The starting design is a 75-residue minibinder against a DUF3168 domain-containing protein from a marine sediment metagenome. Its third helix lies across the target's strands, flanked by helix 1 and a loop. All structures and changes in binding described here are computed, not measured.

Target: MKTTFDINDIFYPMLNTALVLGKLDGGRIYRNKKPLNSELQDIVIIPLSNYNGDEIINDATFMVNCYCKNFNNGTPDIAKLRLIAEAVIKKIEEYNNTSNYYVFNIVNQILLNDVDQKSMSYINLRVSCFIEK

Starting binder: SPLTEDEQYKYALEGFKYVTDTNPDFDPEDYTDDEIRAVFEESVKTEDTSGLSPNGMVSFMAHEFITYMKKKQAQ

Structure prediction before any mutation:
Amino acid sequence: MKTTFDINDIFYPMLNTALVLGKLDGGRIYRNKKPLNSELQDIVIIPLSNYNGDEIINDATFMVNCYCKNFNNGTPDIAKLRLIAEAVIKKIEEYNNTSNYYVFNIVNQILLNDVDQKSMSYINLRVSCFIEK
Amino acid sequence: SPLTEDEQYKYALEGFKYVTDTNPDFDPEDYTDDEIRAVFEESVKTEDTSGLSPNGMVSFMAHEFITYMKKKQAQ
């Protein structure tokens, strides 16, 4: 049986591949936080479990924030953000097609401005994880 | 350092503002301050938000508010 920590150990390597990293133009994939003041095309994986190793989670939620610098006029670079998010989605779909234990569903996507760095925007993916029975 | 509850609520309000600014179907005048606080309190009770960054909190609550507002309009 798997815990929340096992799910995070599956999800990070799922995304940390040439396909996804190739869209990041020097950015990296981080757990929880990216470096302060980074303007790189980073991905941040944010687990939302209040689970502390006690019980097996049957319905876990993650967020994936895909960052990109805005154009000089302050508008989001949608084309780059879309390429990053599509690469992430493709890896999730590939995992679901080959996995017999976990299924990851993309629940929603929203575009947001970074509250700390107004030069940046991100696509937030809300992802749920179910244990296949 | 972890966000305090007051900081989490401030970022939740940023999420609310974002949703109502970008979605003309959701008028901020339709939601009371008490109602907004209640959505926040229920959301942080059902999910562990203790380690969220500011962007994590804003994006988490934007999703929660969209879900709430759609449900309210369907009633």

On helix 3, binder N55 hydrogen-bonds to target Y67, D114, V115 and Y122, while S59 and H63 hydrogen-bond to target N124. Binder F60 rests on target L48 and M63, and E64 forms a salt bridge with target R126. From helix 1, Y11 and Y18 reach target V115 and L111/L112, respectively.

Mutations are always in the binder. Each mutant is built on and compared with the baseline, the best design up to that point.

## Mutant 1: F60I

Engineered into the baseline, F60I is predicted to loosen binding. F60 covers target L48 and M63, whereas the mutant has no reliable pose. The shorter, branched isoleucine probably cannot fill this hydrophobic patch.

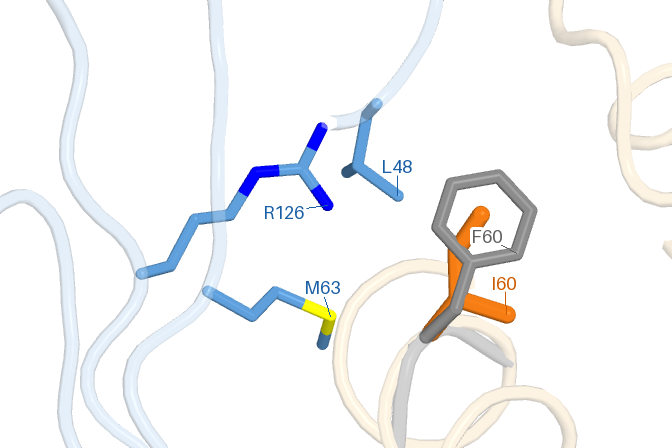
F60I near target L48, M63 and R126, with the old side chain gray, the new one orange and target residues blue. Here and below, any dashes link polar atoms that lie close in one sampled model; only those that persist from model to model count as bonds in the text.

## Mutant 2: T46K

T46K is probably indistinguishable from the baseline in predicted binding. T46, on helix 2, only grazes target N50, and lysine finds no lasting partner. The mutation is not kept.

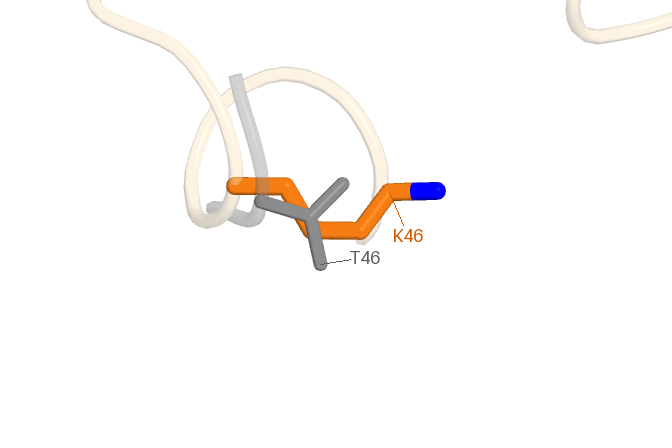
T46K, with no target residue near enough to draw.

## Mutant 3: D48G/H63Y

D48G/H63Y pushes predicted binding sharply upward and becomes the baseline. Loop position 48 brushes target L48 and S49 before and after. Y63 gives up histidine's hydrogen bonds to target N108 and N124 and its I110 contact, and lies against V107, N108 and R126. Binder F60 also gains R126. Broader aromatic packing or a more flexible, less acidic loop could be responsible.

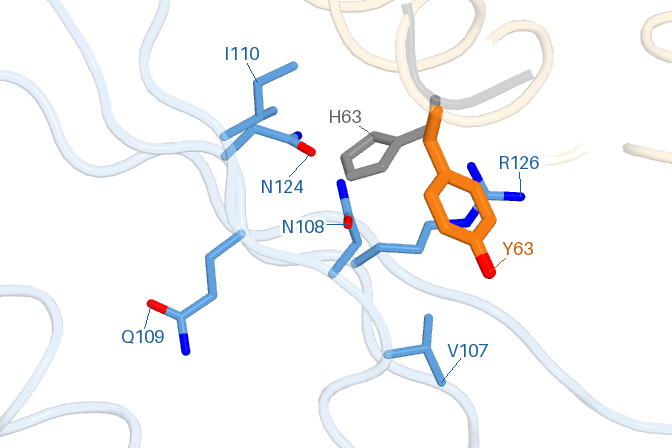
H63Y among target V107, N108, I110, N124 and R126.

## Mutant 4: L52K

With L52K, predicted binding is far below the baseline. Loop residue L52 leans on target L48, but the mutant cannot be placed with confidence. A charge is probably costly beside this nonpolar surface.

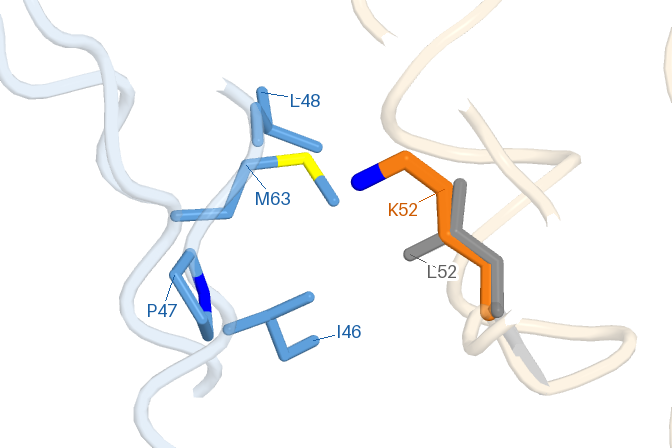
L52K laid onto the earlier pose, near target I46, L48 and M63.

## Mutant 5: N55Y

The predicted effect of N55Y on binding is a large reduction. N55, early in helix 3, bonds to the side chains of target Y67 and D114 and the backbone of V115. No dependable pose emerges with tyrosine, which is likely too bulky to reproduce this network.

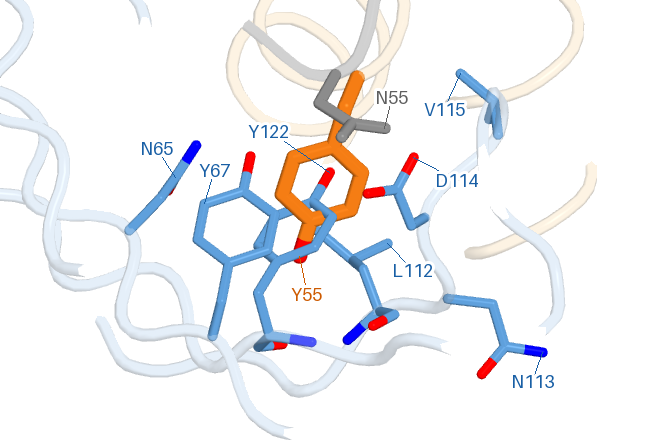
N55Y laid onto the earlier pose, near target Y67, D114, V115 and Y122.

## Mutant 6: S53Y

Introducing S53Y tightens predicted binding, and the mutation is carried forward. Serine at this loop position has no persistent contact, whereas tyrosine reaches target loop residues N32 and K33. Binder G48 also gains a backbone hydrogen bond with target S49. The gain plausibly comes from extending the interface's edge.

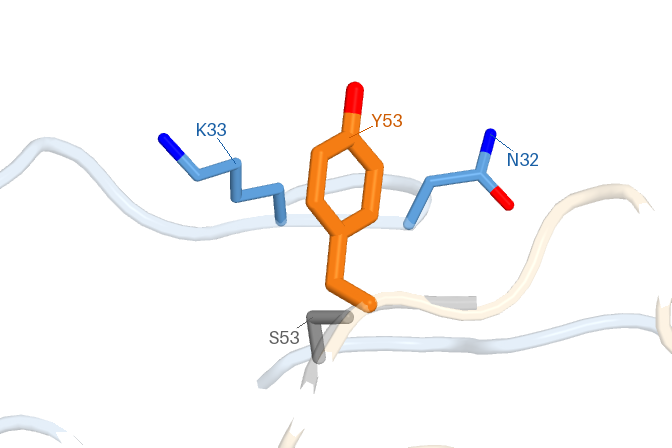
S53Y beside target N32 and K33.

## Mutant 7: S59G

S59G is probably looser than the baseline, as modelled. S59 sits against target Y122 and N124 and hydrogen-bonds to the latter; glycine merely skims them. Binder V58 gains target L112, but this apparently cannot offset the lost hydroxyl and glycine's poor helix propensity.

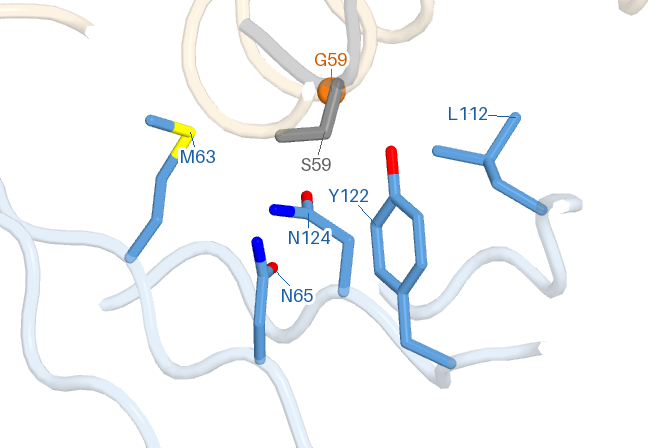
S59G facing target L112, Y122 and N124.

## Mutant 8: I66V

I66V pushes predicted binding downward. I66, on helix 3, touches target I110, and valine, one carbon shorter, no longer holds that contact. Binder Y53 also loses target N32. Hydrophobic reach seems to matter here.

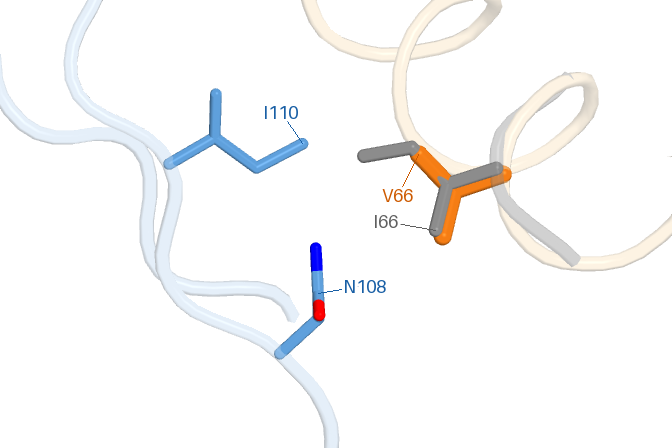
I66V near target N108 and I110.

## Mutant 9: S59G/A62I

With S59G/A62I, computed binding is far down against the baseline. G59 again loses the bond to target N124. I62 presses on target I110 and L112, which alanine hardly reaches, but binder G48, P54 and V58 lose contacts with target S49, D116 and V115. The drop exceeds that of S59G alone, suggesting that the added bulk displaces helix 3.

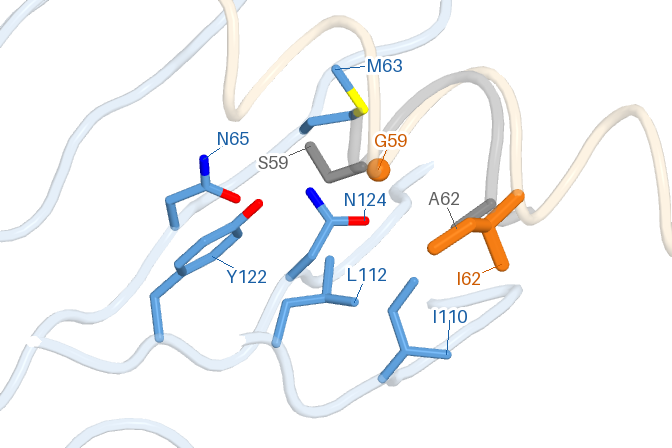
S59G/A62I facing target I110, L112, Y122 and N124.

## Mutant 10: L52F

The computed effect of L52F is a large reduction in binding. Phenylalanine keeps leucine's contact with target L48 and adds I46 and M63, so the contacts do not explain the loss. Together with L52K, this suggests a need for leucine's shape as well as its hydrophobicity.

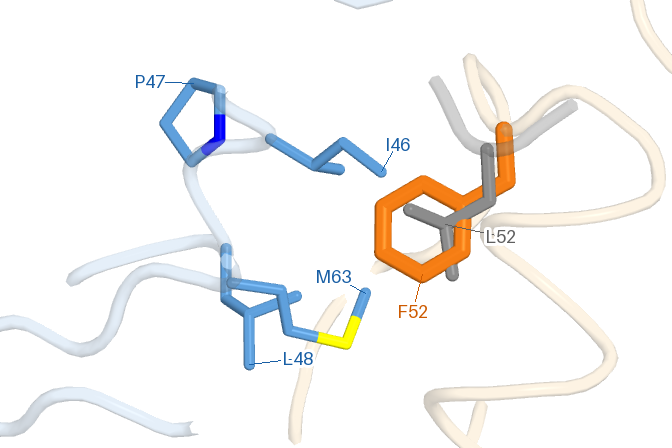
L52F beside target I46, L48 and M63.

## Mutant 11: N55I

Built into the baseline, N55I greatly loosens predicted binding and leaves no trustworthy pose. Isoleucine is near asparagine in size but has no side-chain donor or acceptor for target Y67, D114 or V115. Since tyrosine fares similarly, the site appears to need a compact polar group.

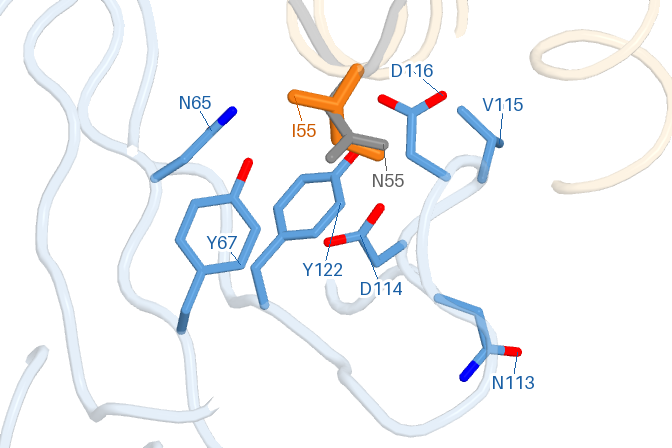
N55I laid onto the earlier pose, near target Y67, D114, V115 and Y122.

## Mutant 12: Y18Q

Y18Q is predicted to be much tighter than the baseline and replaces it. In the preceding design, Y18 on helix 1 only packs against target L112. Glutamine retains this and adds packing and a hydrogen bond at the backbone of target N113. Binder E14 and A62 gain target V115 and L112, suggesting that the slimmer side chain lets both helices settle closer.

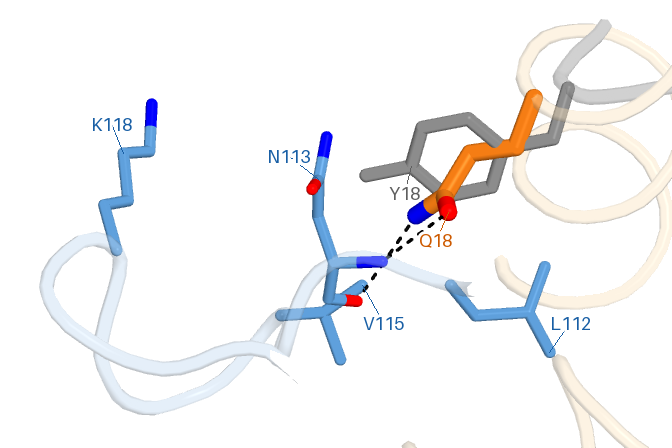
Y18Q near target L112, N113 and V115.

## Mutant 13: S59V/Y63Q

S59V/Y63Q drives predicted binding steeply downward, and the pose becomes uncertain. Valine removes the hydroxyl that bonds to target N124, and glutamine removes the ring lying on V107, N108 and R126. Either change could account for the loss.

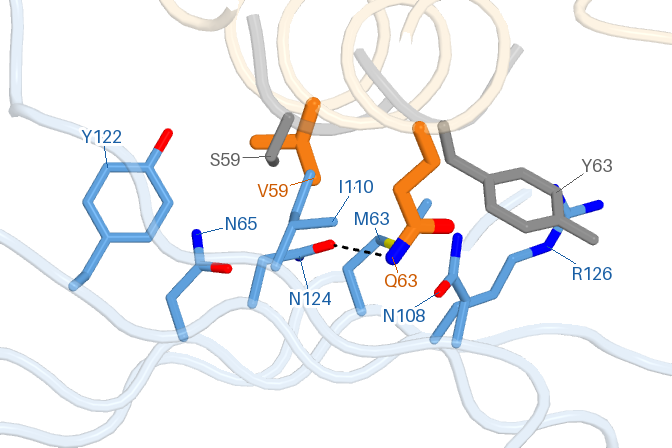
S59V/Y63Q near target N108, Y122, N124 and R126.

## Mutant 14: Y53T

With Y53T, predicted binding is essentially flat, and Y53 stays. Threonine keeps target K33 but not N32, while binder G48 and L52 lose target S49 and L48. Contact with K33, which serine lacks, may matter more than the ring itself.

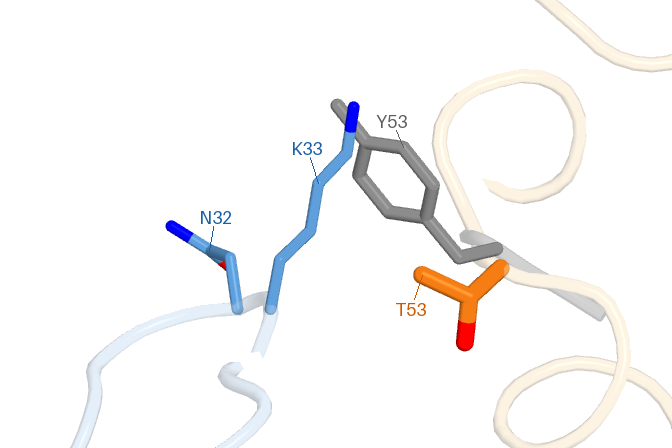
Y53T beside target N32 and K33.

## Mutant 15: Y63F

The modelled effect of Y63F on binding is about neutral, so the baseline stands. Both rings cover target V107, N108 and R126, and the backbone bond from binder G48 shifts from target S49 to L48. The tyrosine hydroxyl appears dispensable.

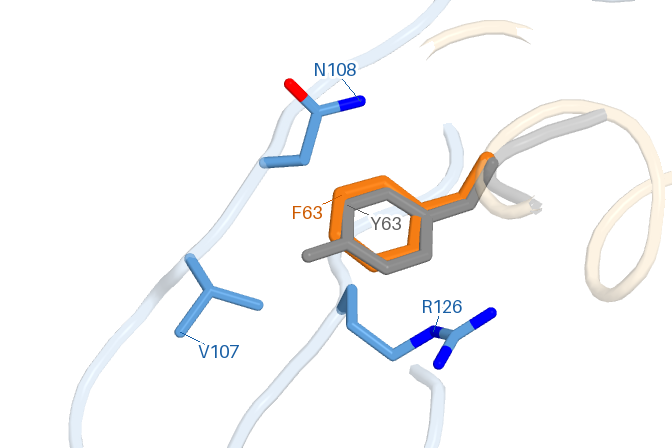
Y63F against target V107, N108 and R126.

## Mutant 16: Q18H/V19L

Engineered into the baseline, Q18H/V19L is expected to loosen binding greatly. H18 still touches target L112 but bonds to the backbone of L111 instead of N113, and the contacts gained by binder E14 and A62 disappear. Position 19 scarcely meets target I110 either way. This resembles a reversal of Y18Q, although V19L may contribute.

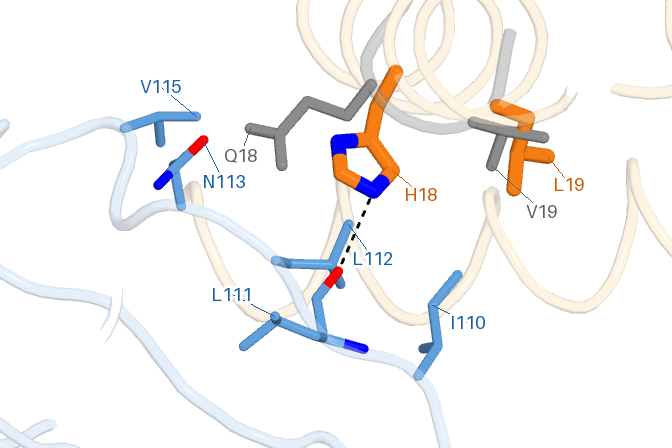
Q18H/V19L near target I110, L111, L112 and N113.

## Mutant 17: P54Y

P54Y is predicted to be far looser than the baseline. Both residues touch target D116, and binder G48 loses its bond to target S49, which hardly explains so large a drop. Proline's rigidity may help set the start of helix 3.

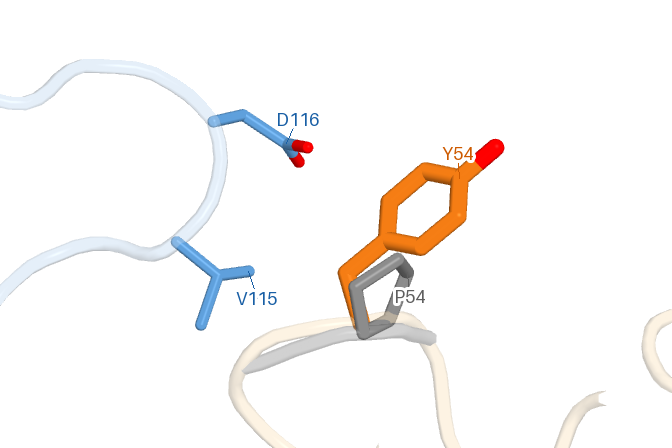
P54Y near target V115 and D116.

## Mutant 18: P54E/Y63I

P54E/Y63I moves predicted binding downward. E54 forms a salt bridge with target K33 but brings a like charge near D116, where proline had packed. I63 keeps target N108 and R126 and exchanges V107 for I110. Repulsion, the missing proline and the missing ring are all possible causes.

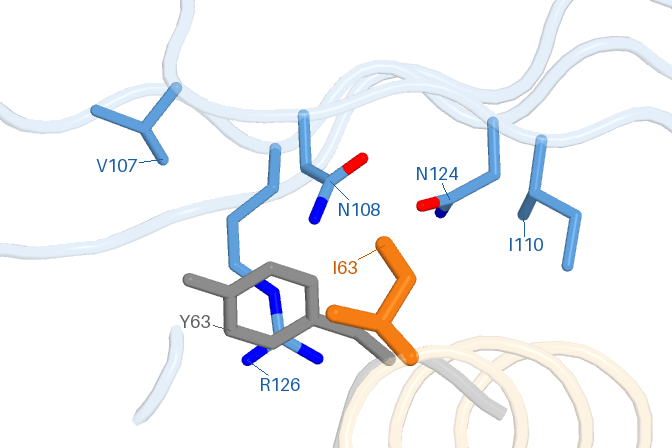
Y63I near target V107, N108, I110 and R126.

## What the predictions favor

The best design is mutant 12, carrying Y18Q/D48G/S53Y/H63Y. It has a confidently modelled interface and is predicted to bind far better than the start.

Final binder: SPLTEDEQYKYALEGFKQVTDTNPDFDPEDYTDDEIRAVFEESVKTEGTSGLYPNGMVSFMAYEFITYMKKKQAQ

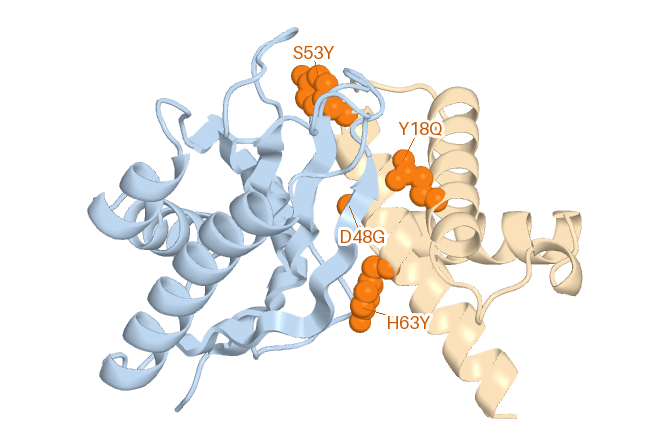
The final complex, with the target pale blue, the binder pale orange and side chains that differ from the start as orange spheres.

The predictions favor compact polar side chains where the target offers hydrogen bonds: binder N55 at target Y67, D114 and V115, S59 at N124, and Q18 at the N113 backbone. They also favor well-fitted hydrophobic groups, with binder L52 and F60 over target L48 and I66 reaching I110. Tyrosine or phenylalanine suits binder position 63, against target V107, N108 and R126, although tyrosine's gain is seen only together with G48. At the edge, tyrosine or threonine at binder position 53 can meet target K33.

The models disfavor charge or a ring at binder position 52, bulky or nonpolar replacements for N55, glycine at 59, and shorter side chains at 60 and 66. They also favor keeping P54 and, on the evidence of one double mutant, a small residue at 62.